A protein surface that mixes greasy side chains with acidic ones poses a chemical problem: a binder must shield the first kind from water without stranding the charges of the second. The site considered here, on the endoribonuclease YbeY from Eubacteriales, is such a surface. Every structure and binding outcome below is a prediction, with no measurement behind it.

Target sequence: MSVFIEKVVDDVLDFDYEKIIHKVIKESLEVEEIRQPVEVSVVLTNNDEIQCLNKDYRGKDMPTDVLSFPIMDSGEIGDIKTIEEHLSADINGQVQELLLGDIVISIDKLKEQAHTYGHSIERELGFLVAHSMLHLFGYDHMEKEEEDAMQLKQNIIMEKVGLYR

The starting minibinder, 78 residues long, has no reliable modelled placement on the target.

Starting sequence: EERIRIKNPRLLFELLRERRPPASSVEEFARRYDAKKRVLDIVASGGTISIAELRALLDAFGIEGFLDEVVAALRESQ

Modelled complex:
Amino acid sequence: MSVFIEKVVDDVLDFDYEKIIHKVIKESLEVEEIRQPVEVSVVLTNNDEIQCLNKDYRGKDMPTDVLSFPIMDSGEIGDIKTIEEHLSADINGQVQELLLGDIVISIDKLKEQAHTYGHSIERELGFLVAHSMLHLFGYDHMEKEEEDAMQLKQNIIMEKVGLYR
Amino acid sequence: EERIRIKNPRLLFELLRERRPPASSVEEFARRYDAKKRVLDIVASGGTISIAELRALLDAFGIEGFLDEVVAALRESQ
Repeated sequence: MSVFIEKVVDDVLDFDYEKIIHKVIKESLEVEEIRQPVEVSVVLTNNDEIQCLNKDYRGKDMPTDVLSFPIMDSGEIGDIKTIEEHLSADINGQVQELLLGDIVISIDKLKEQAHTYGHSIERELGFLVAHSMLHLFGYDHMEKEEEDAMQLKQNIIMEKVGLYR
Repeated sequence: EERIRIKNPRLLFELLRERRPPASSVEEFARRYDAKKRVLDIVASGGTISIAELRALLDAFGIEGFLDEVVAALRESQ
């Protein structure tokens, strides 16, 4: 598992955010039973910077809490295991790292939402990472059934990390 | 124009991953994301890249200074 964490702004997070991110990603992989080694990166930025990305890549000129950038075109619901099996079928005797993609989080939104929801910043960070990992796995919350499945899995991940409520 | 075959894309991915500096802005992030997608396209298309294209990919990750090392590694391991 290769996890790259980059904070590209001077905003302060007064806790071990790298440890939390690493643990949430690990538990997300275990919950989804993904056995193949993966690469994922997490970028911590602010509202102004994420707004530029949101505009450029989503057509929405406004800040958001998180953006997920899957590198494999996995638009299908819960289909990461099918993608994993396809890659494995092409690799006799070699293990290749699965490039999941990138997660971009606004620290401004993180702090605001933690305050608004009455949660620790640590818990809110863990939640955004878990949510984004499910997106990288191919989950989409355009349908109610998939949204319910995502929420259930997010709660399981947060419980395993010890950040559930 | 010299081209390098990408028979084993794993080596290129490992060289990019091991040597990349931290991103200092979202613009650097966006360039790196686009470059990663391009690497996957090259692999899917049969895996040949020009020196100019390889230089551009390394520049997106801020490691253009390792071009000669990357070229040598790709030629030796493939």

Each round edits the binder's parent sequence, meaning the best design so far, and is compared with it.

## Round 1

Q: What does p.Phe29Tyr/p.Leu40Lys do? Both residues lie in helix 2, with no known target partners.

A: It brings a predicted loss. Both side chains become more polar, but the binder remains unplaced, so contacts cannot explain the result. The parent stays.

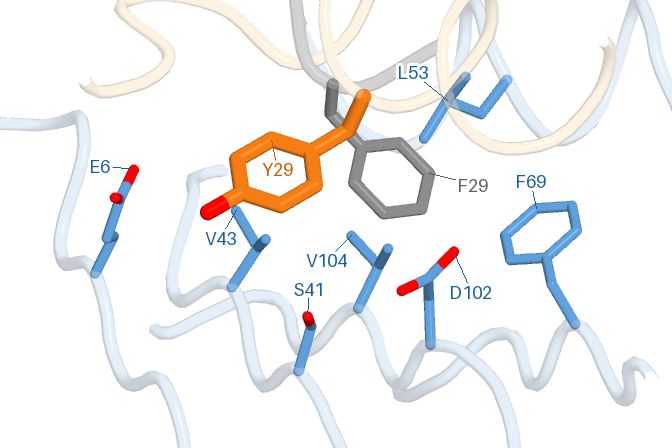
The p.Phe29Tyr edit near target Val43, Leu53 and Phe69, with the old side chain gray, the new one orange and target residues blue. Only one of the repeated predictions is pictured each time, with dashes for its possible hydrogen bonds; only those that persist from model to model count as bonds in the text.

## Round 2

Q: How does p.Tyr33Arg/p.Ala73Arg fare, adding positive charge to helices 2 and 4 of the unplaced binder?

A: The pair is predicted to be tolerated, with no real change. No dependable pose emerges, and neither arginine is kept.

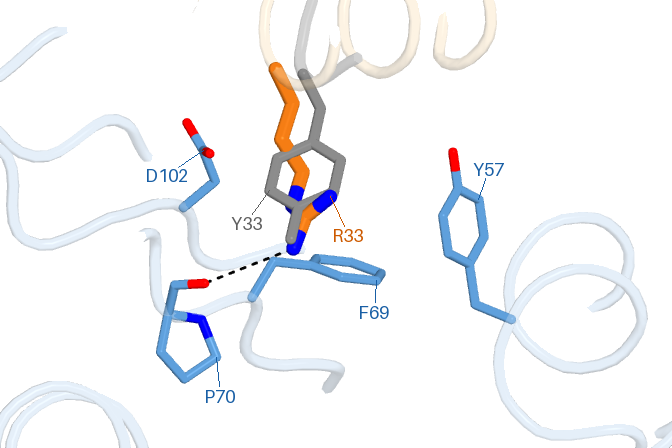
The p.Tyr33Arg edit with target Tyr57, Phe69, Pro70 and Asp102.

## Round 3

Q: What follows from p.Arg17His/p.Glu27Leu, which replaces charged residues in helices 1 and 2, again without known contacts?

A: The predicted effect is neutral. The binder's placement is still uncertain, and the parent is unchanged.

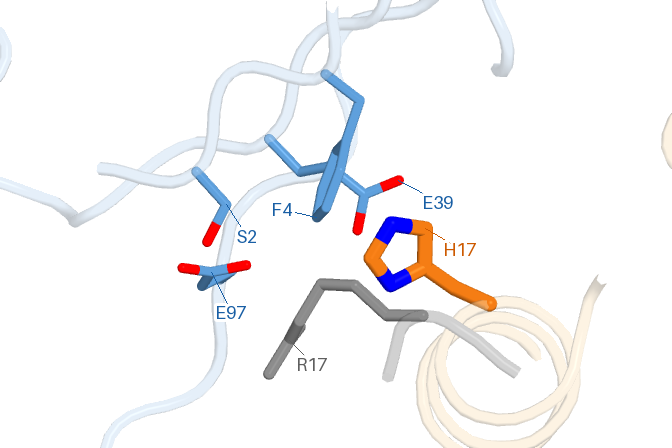
The p.Arg17His edit with target Phe4, Glu39 and Glu97.

## Round 4

Q: With no contacts yet established, what happens when p.Arg20Ala/p.Arg32Leu/p.Lys37His replaces one basic residue in a loop and two in helix 2?

A: The set is predicted to be damaging and is dropped. There is no trustworthy interface to show why.

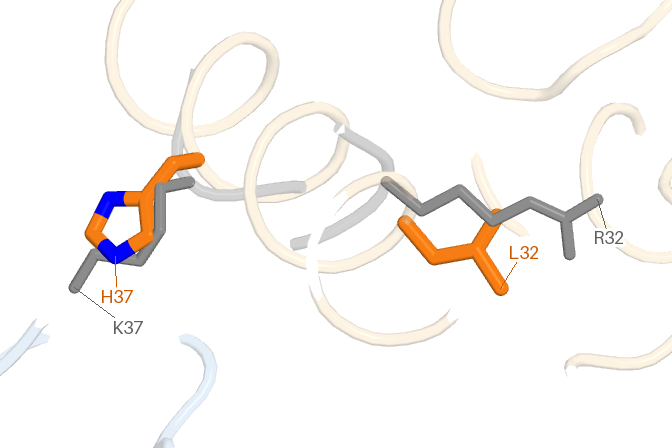
The p.Lys37His and p.Arg32Leu edits, with the old binder laid onto the new pose and no target residue close enough to draw.

## Round 5

Q: What comes of p.Arg20Tyr/p.Ala23Ile/p.Leu57His, changing two loop residues and one in helix 3, none with a known partner?

A: A large predicted gain makes this the parent sequence. The binder now adopts a defined pose, with Ile23 against target Glu6 and Val8, while its Tyr20 and His57 make no lasting contact. The branched isoleucine may anchor the loop, although the three edits cannot be separated.

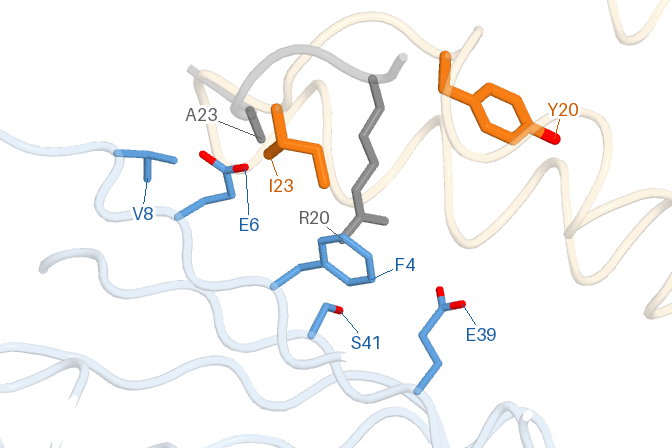
The p.Ala23Ile and p.Arg20Tyr edits with target Phe4, Glu6 and Val8.

## Round 6

Q: Binder Ile23 rests on target Glu6 and Val8. Tyr33 packs against target Tyr57, Phe69 and Ile71 and hydrogen-bonds to the Pro70 backbone. What does p.Ile23Ser/p.Tyr33Arg do?

A: The predicted loss is large, and the parent stays. The pose shifts, and Ser23 only grazes target Val43. Arg33 forms backbone hydrogen bonds and a salt bridge to target Asp102, but packs only against Phe69. Binder Val26 and Asp34 lose contacts too. New polar bonds apparently cannot replace the lost nonpolar cover.

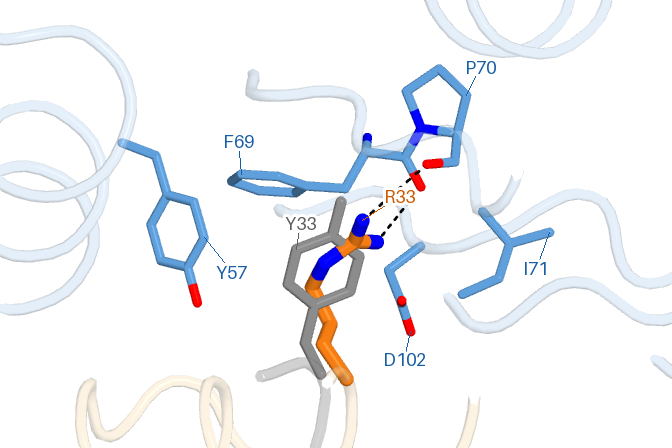
The p.Tyr33Arg edit with target Tyr57, Phe69, Pro70, Ile71 and Asp102.

## Round 7

Q: In helix 1, Glu14 touches target Gln96 and lies near the like-charged Asp90. In helix 2, Asp34 packs against and hydrogen-bonds to target Tyr57. How does p.Glu14Arg/p.Asp34Glu fare?

A: It is predicted to be advantageous, and both edits carry forward. Arg14 hydrogen-bonds to target Gln96, Glu34 keeps both Tyr57 contacts, and binder Lys36 gains a salt bridge to target Asp102. Relief of charge repulsion is a plausible contributor.

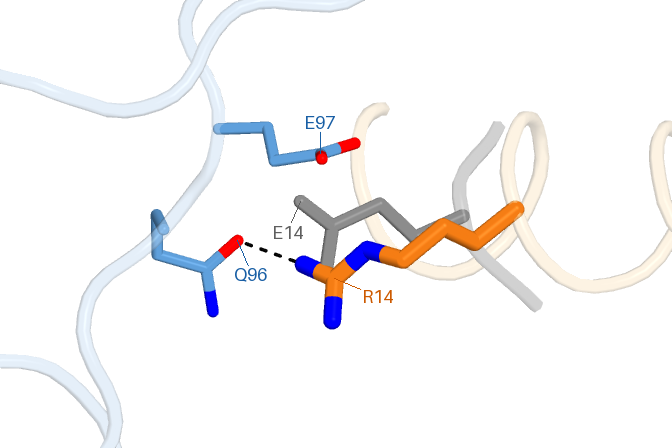
The p.Glu14Arg edit with target Gln96 and Glu97.

## Round 8

Q: Binder Arg17 lies on target Phe4 and pairs with Glu39, binder Glu34 holds target Tyr57, and binder Leu40 covers target Ile71 and Met72. What does p.Arg17Lys/p.Glu34Gln/p.Leu40Thr change?

A: The trio is predicted to be severely damaging and is set aside. Lys17 loses the salt bridge, Gln34 keeps only its hydrogen bond, and Thr40 no longer reaches target Met72. Binder Pro9 and Arg10 also leave that methionine, and Arg10 parts from target Asp73. Several small losses probably add up.

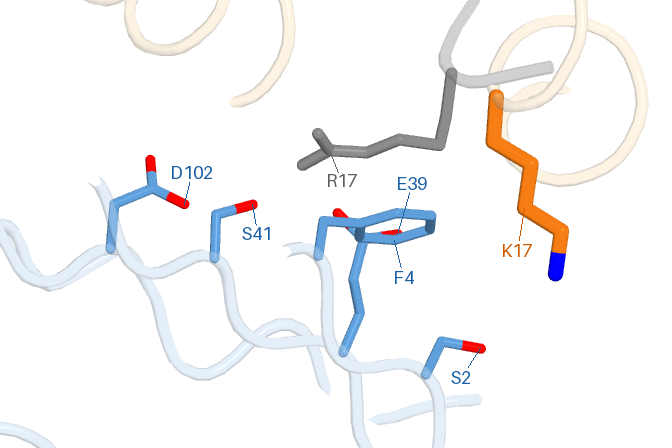
The p.Arg17Lys edit with target Phe4, Glu39 and Asp102.

## Round 9

Q: Neither Glu18 in helix 1 nor Glu27 in helix 2 touches the target consistently. What is the effect of p.Glu18Asp/p.Glu27Arg?

A: A predicted loss leaves the parent in place. Neither replacement finds a steady partner, and binder Arg17 even gains a salt bridge to target Glu97, so the contacts offer no explanation.

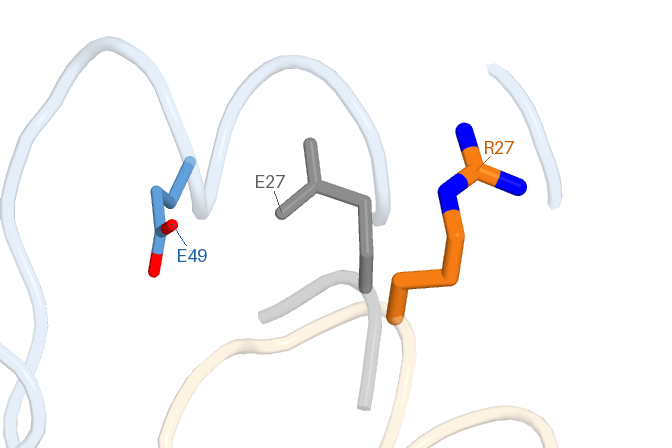
The p.Glu27Arg edit with target Glu49.

## Round 10

Q: Gly65 and Ala73, in the binder's helix 4, have no regular target contacts. What does p.Gly65Glu/p.Ala73Arg do?

A: The pair yields a predicted gain and joins the parent sequence. Glu65 stays clear of the target, and Arg73 just brushes target Gln94. Binder Asn8 and Arg32 gain bonds to target Gln96 and Glu6 respectively, while binder Arg10 loses a backbone hydrogen bond and Lys36 its salt bridge. The benefit may be indirect, perhaps because replacing glycine steadies the helix.

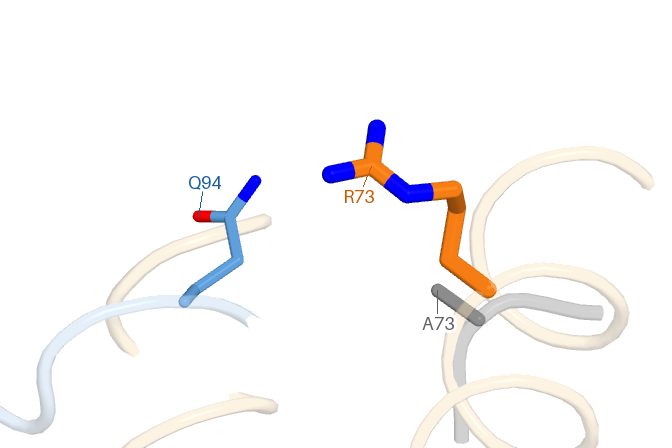
The p.Ala73Arg edit with target Gln94, the old binder laid onto the new pose.

## Round 11

Q: Val26, in helix 2, nestles against target Thr45, Glu49 and Leu53, its backbone hydrogen-bonded to Glu49. Binder Glu34 still holds target Tyr57. How does p.Val26Ala/p.Glu34Gln fare?

A: It is rejected with a large predicted loss. Ala26 no longer reaches target Thr45, Gln34 keeps both Tyr57 contacts, and binder residues 8 to 10 each lose a contact. Lost bulk may matter, but Gln34 also featured in round 8's loss, so either edit could be responsible.

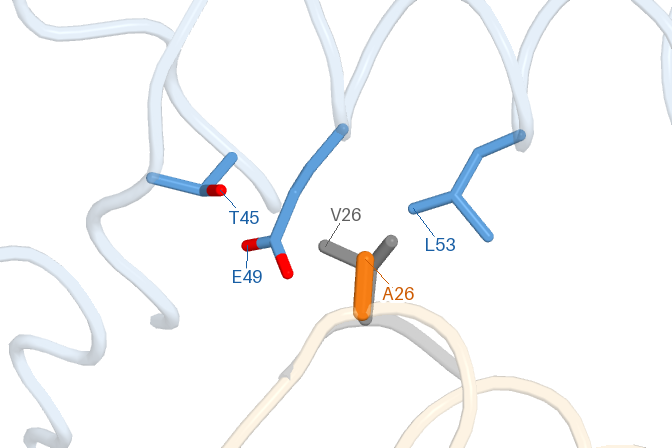
The p.Val26Ala edit with target Thr45, Glu49 and Leu53.

## Round 12

Q: In the binder's loops, Asn8 hydrogen-bonds to target Gln96 and Ser24 skims target Val8. What follows from p.Asn8Ser/p.Ser24Ala?

A: These edits are predicted to be damaging and are not kept. Ala24 still skims the valine, but Ser8 is probably too short to reach target Gln96. Binder Phe29 also loses target Val43, and binder Arg32 its salt bridge.

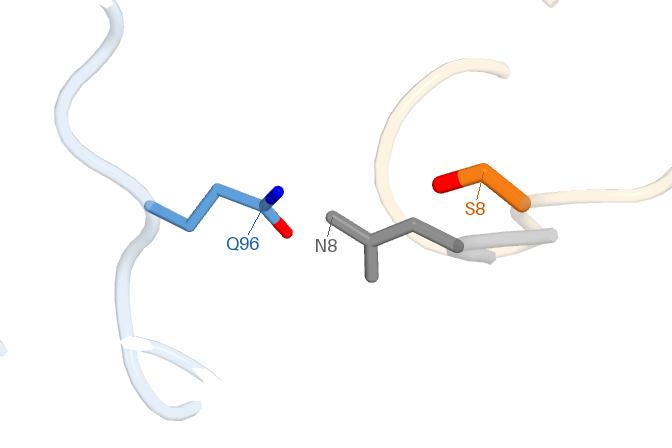
The p.Asn8Ser edit with target Gln96.

## Round 13

Q: Binder Phe29 sits among target Val43, Leu53, Phe69, Asp102 and Val104, and binder Arg32 pairs with target Glu6. What does p.Phe29Trp/p.Arg32Lys do?

A: The swap is predicted to be tolerated, with little net change, so the parent stays. Trp29 keeps all five neighbours and adds a hydrogen bond to target Asp102, while Lys32 loses the salt bridge. These effects may cancel, and the patch seems to have room for a larger ring.

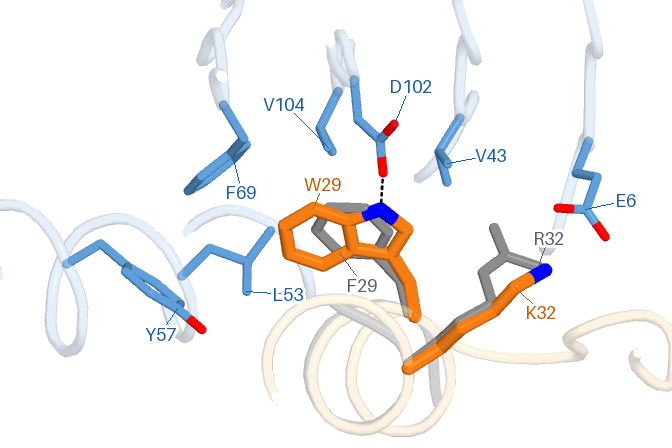
The p.Phe29Trp and p.Arg32Lys edits with target Glu6, Val43, Leu53, Phe69 and Asp102.

## Round 14

Q: Binder Arg17 now lies against target Phe4 and Glu39 and pairs with Glu6. Binder Tyr33 still spans target Tyr57, Phe69, Pro70 and Ile71. What comes of p.Arg17Tyr/p.Tyr33Val?

A: A large predicted loss rules the pair out. The binder no longer has a reliable pose. Tyrosine cannot form a salt bridge, and valine lacks tyrosine's reach and hydroxyl, so two anchors probably fail together.

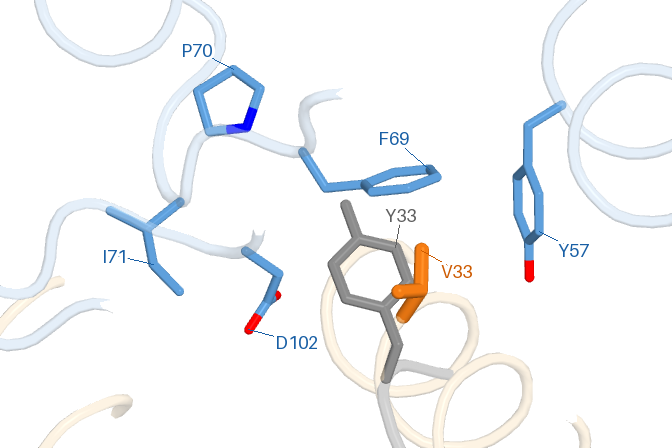
The p.Tyr33Val edit with target Tyr57, Phe69, Pro70 and Ile71.

## Round 15

Q: In helix 1, Pro9 touches target Met72 and Phe13 touches target Leu99. In helix 2, Lys36 leans on target Ile71. How does p.Pro9Tyr/p.Phe13Ala/p.Lys36Ser fare?

A: It is predicted to be damaging, and the parent stands. Tyr9 adds contact with target Leu99 and a hydrogen bond to Asp73. However, Ala13 offers Leu99 less surface, Ser36 hardly reaches Ile71, and binder Arg10 leaves target Met72. The trimmed side chains may cost more than the tyrosine supplies.

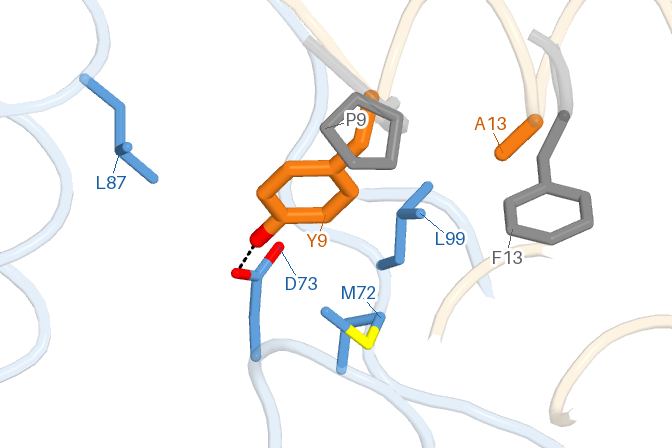
The p.Pro9Tyr and p.Phe13Ala edits with target Met72, Asp73, Leu87 and Leu99.

## Round 16

Q: Binder Arg10 stretches across target Met72, Leu87 and Leu99 and pairs with Asp73. Binder Ile23 covers target Glu6, Val8 and Val43, and binder Val26 meets target Thr45, Glu49 and Leu53. What does p.Arg10His/p.Ile23Met/p.Val26Glu do?

A: The predicted loss is large, and nothing carries forward. His10 touches only target Leu98, Met23 loses target Val8, and Glu26 brings a negative charge near target Asp56. Poorer packing and repulsion likely outweigh a new salt bridge from binder Lys37 to target Asp73.

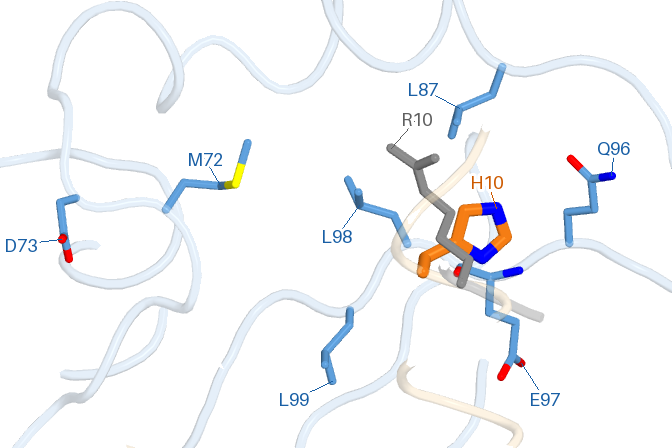
The p.Arg10His edit with target Met72, Asp73, Leu87, Leu98 and Leu99.

## What the predictions favor

The best design comes from round 10 and carries p.Glu14Arg/p.Arg20Tyr/p.Ala23Ile/p.Asp34Glu/p.Leu57His/p.Gly65Glu/p.Ala73Arg. It shows a large predicted gain over the start, with a confidently modelled interface.

Final sequence: EERIRIKNPRLLFRLLRERYPPISSVEEFARRYEAKKRVLDIVASGGTISIAELRAHLDAFGIEEFLDEVVARLRESQ

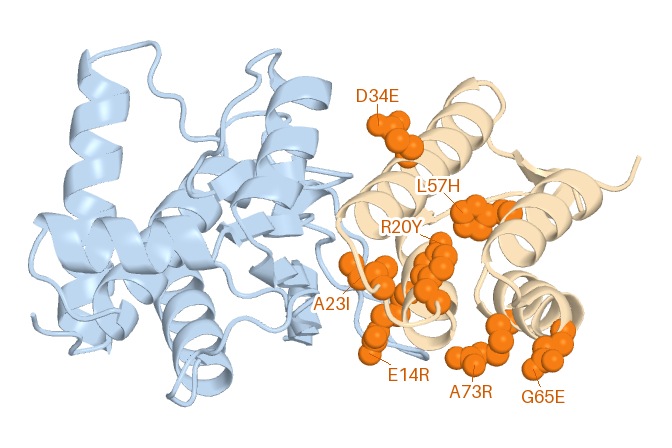
The whole final complex, with the target pale blue, the binder pale orange and side chains that differ from the start as orange spheres.

Because the edits come in groups, preferences at single positions are inferences. The predictions favor an aromatic core in helix 2: phenylalanine or possibly tryptophan at 29, over target Val43, Leu53, Phe69 and Val104, and tyrosine at 33, which combines packing with a hydrogen bond to the target's Pro70 backbone. Branched nonpolar residues at binder positions 23, 26 and 40 extend this cover, and Pro9, Phe13 and Lys36 pack against target Met72, Leu99 and Ile71 respectively.

Around that core, the models favor arginines at 10, 14, 17 and 32, facing target Asp73, Glu97 and Glu6. Binder Asn8 and Glu34 supply hydrogen bonds to target Gln96 and Tyr57. The changes to avoid are shrinking the packing residues, trading Tyr33 for arginine or valine, replacing Glu34 with glutamine, shortening the interface arginines, and placing acids at 14 or 26, near the target's own negative charges.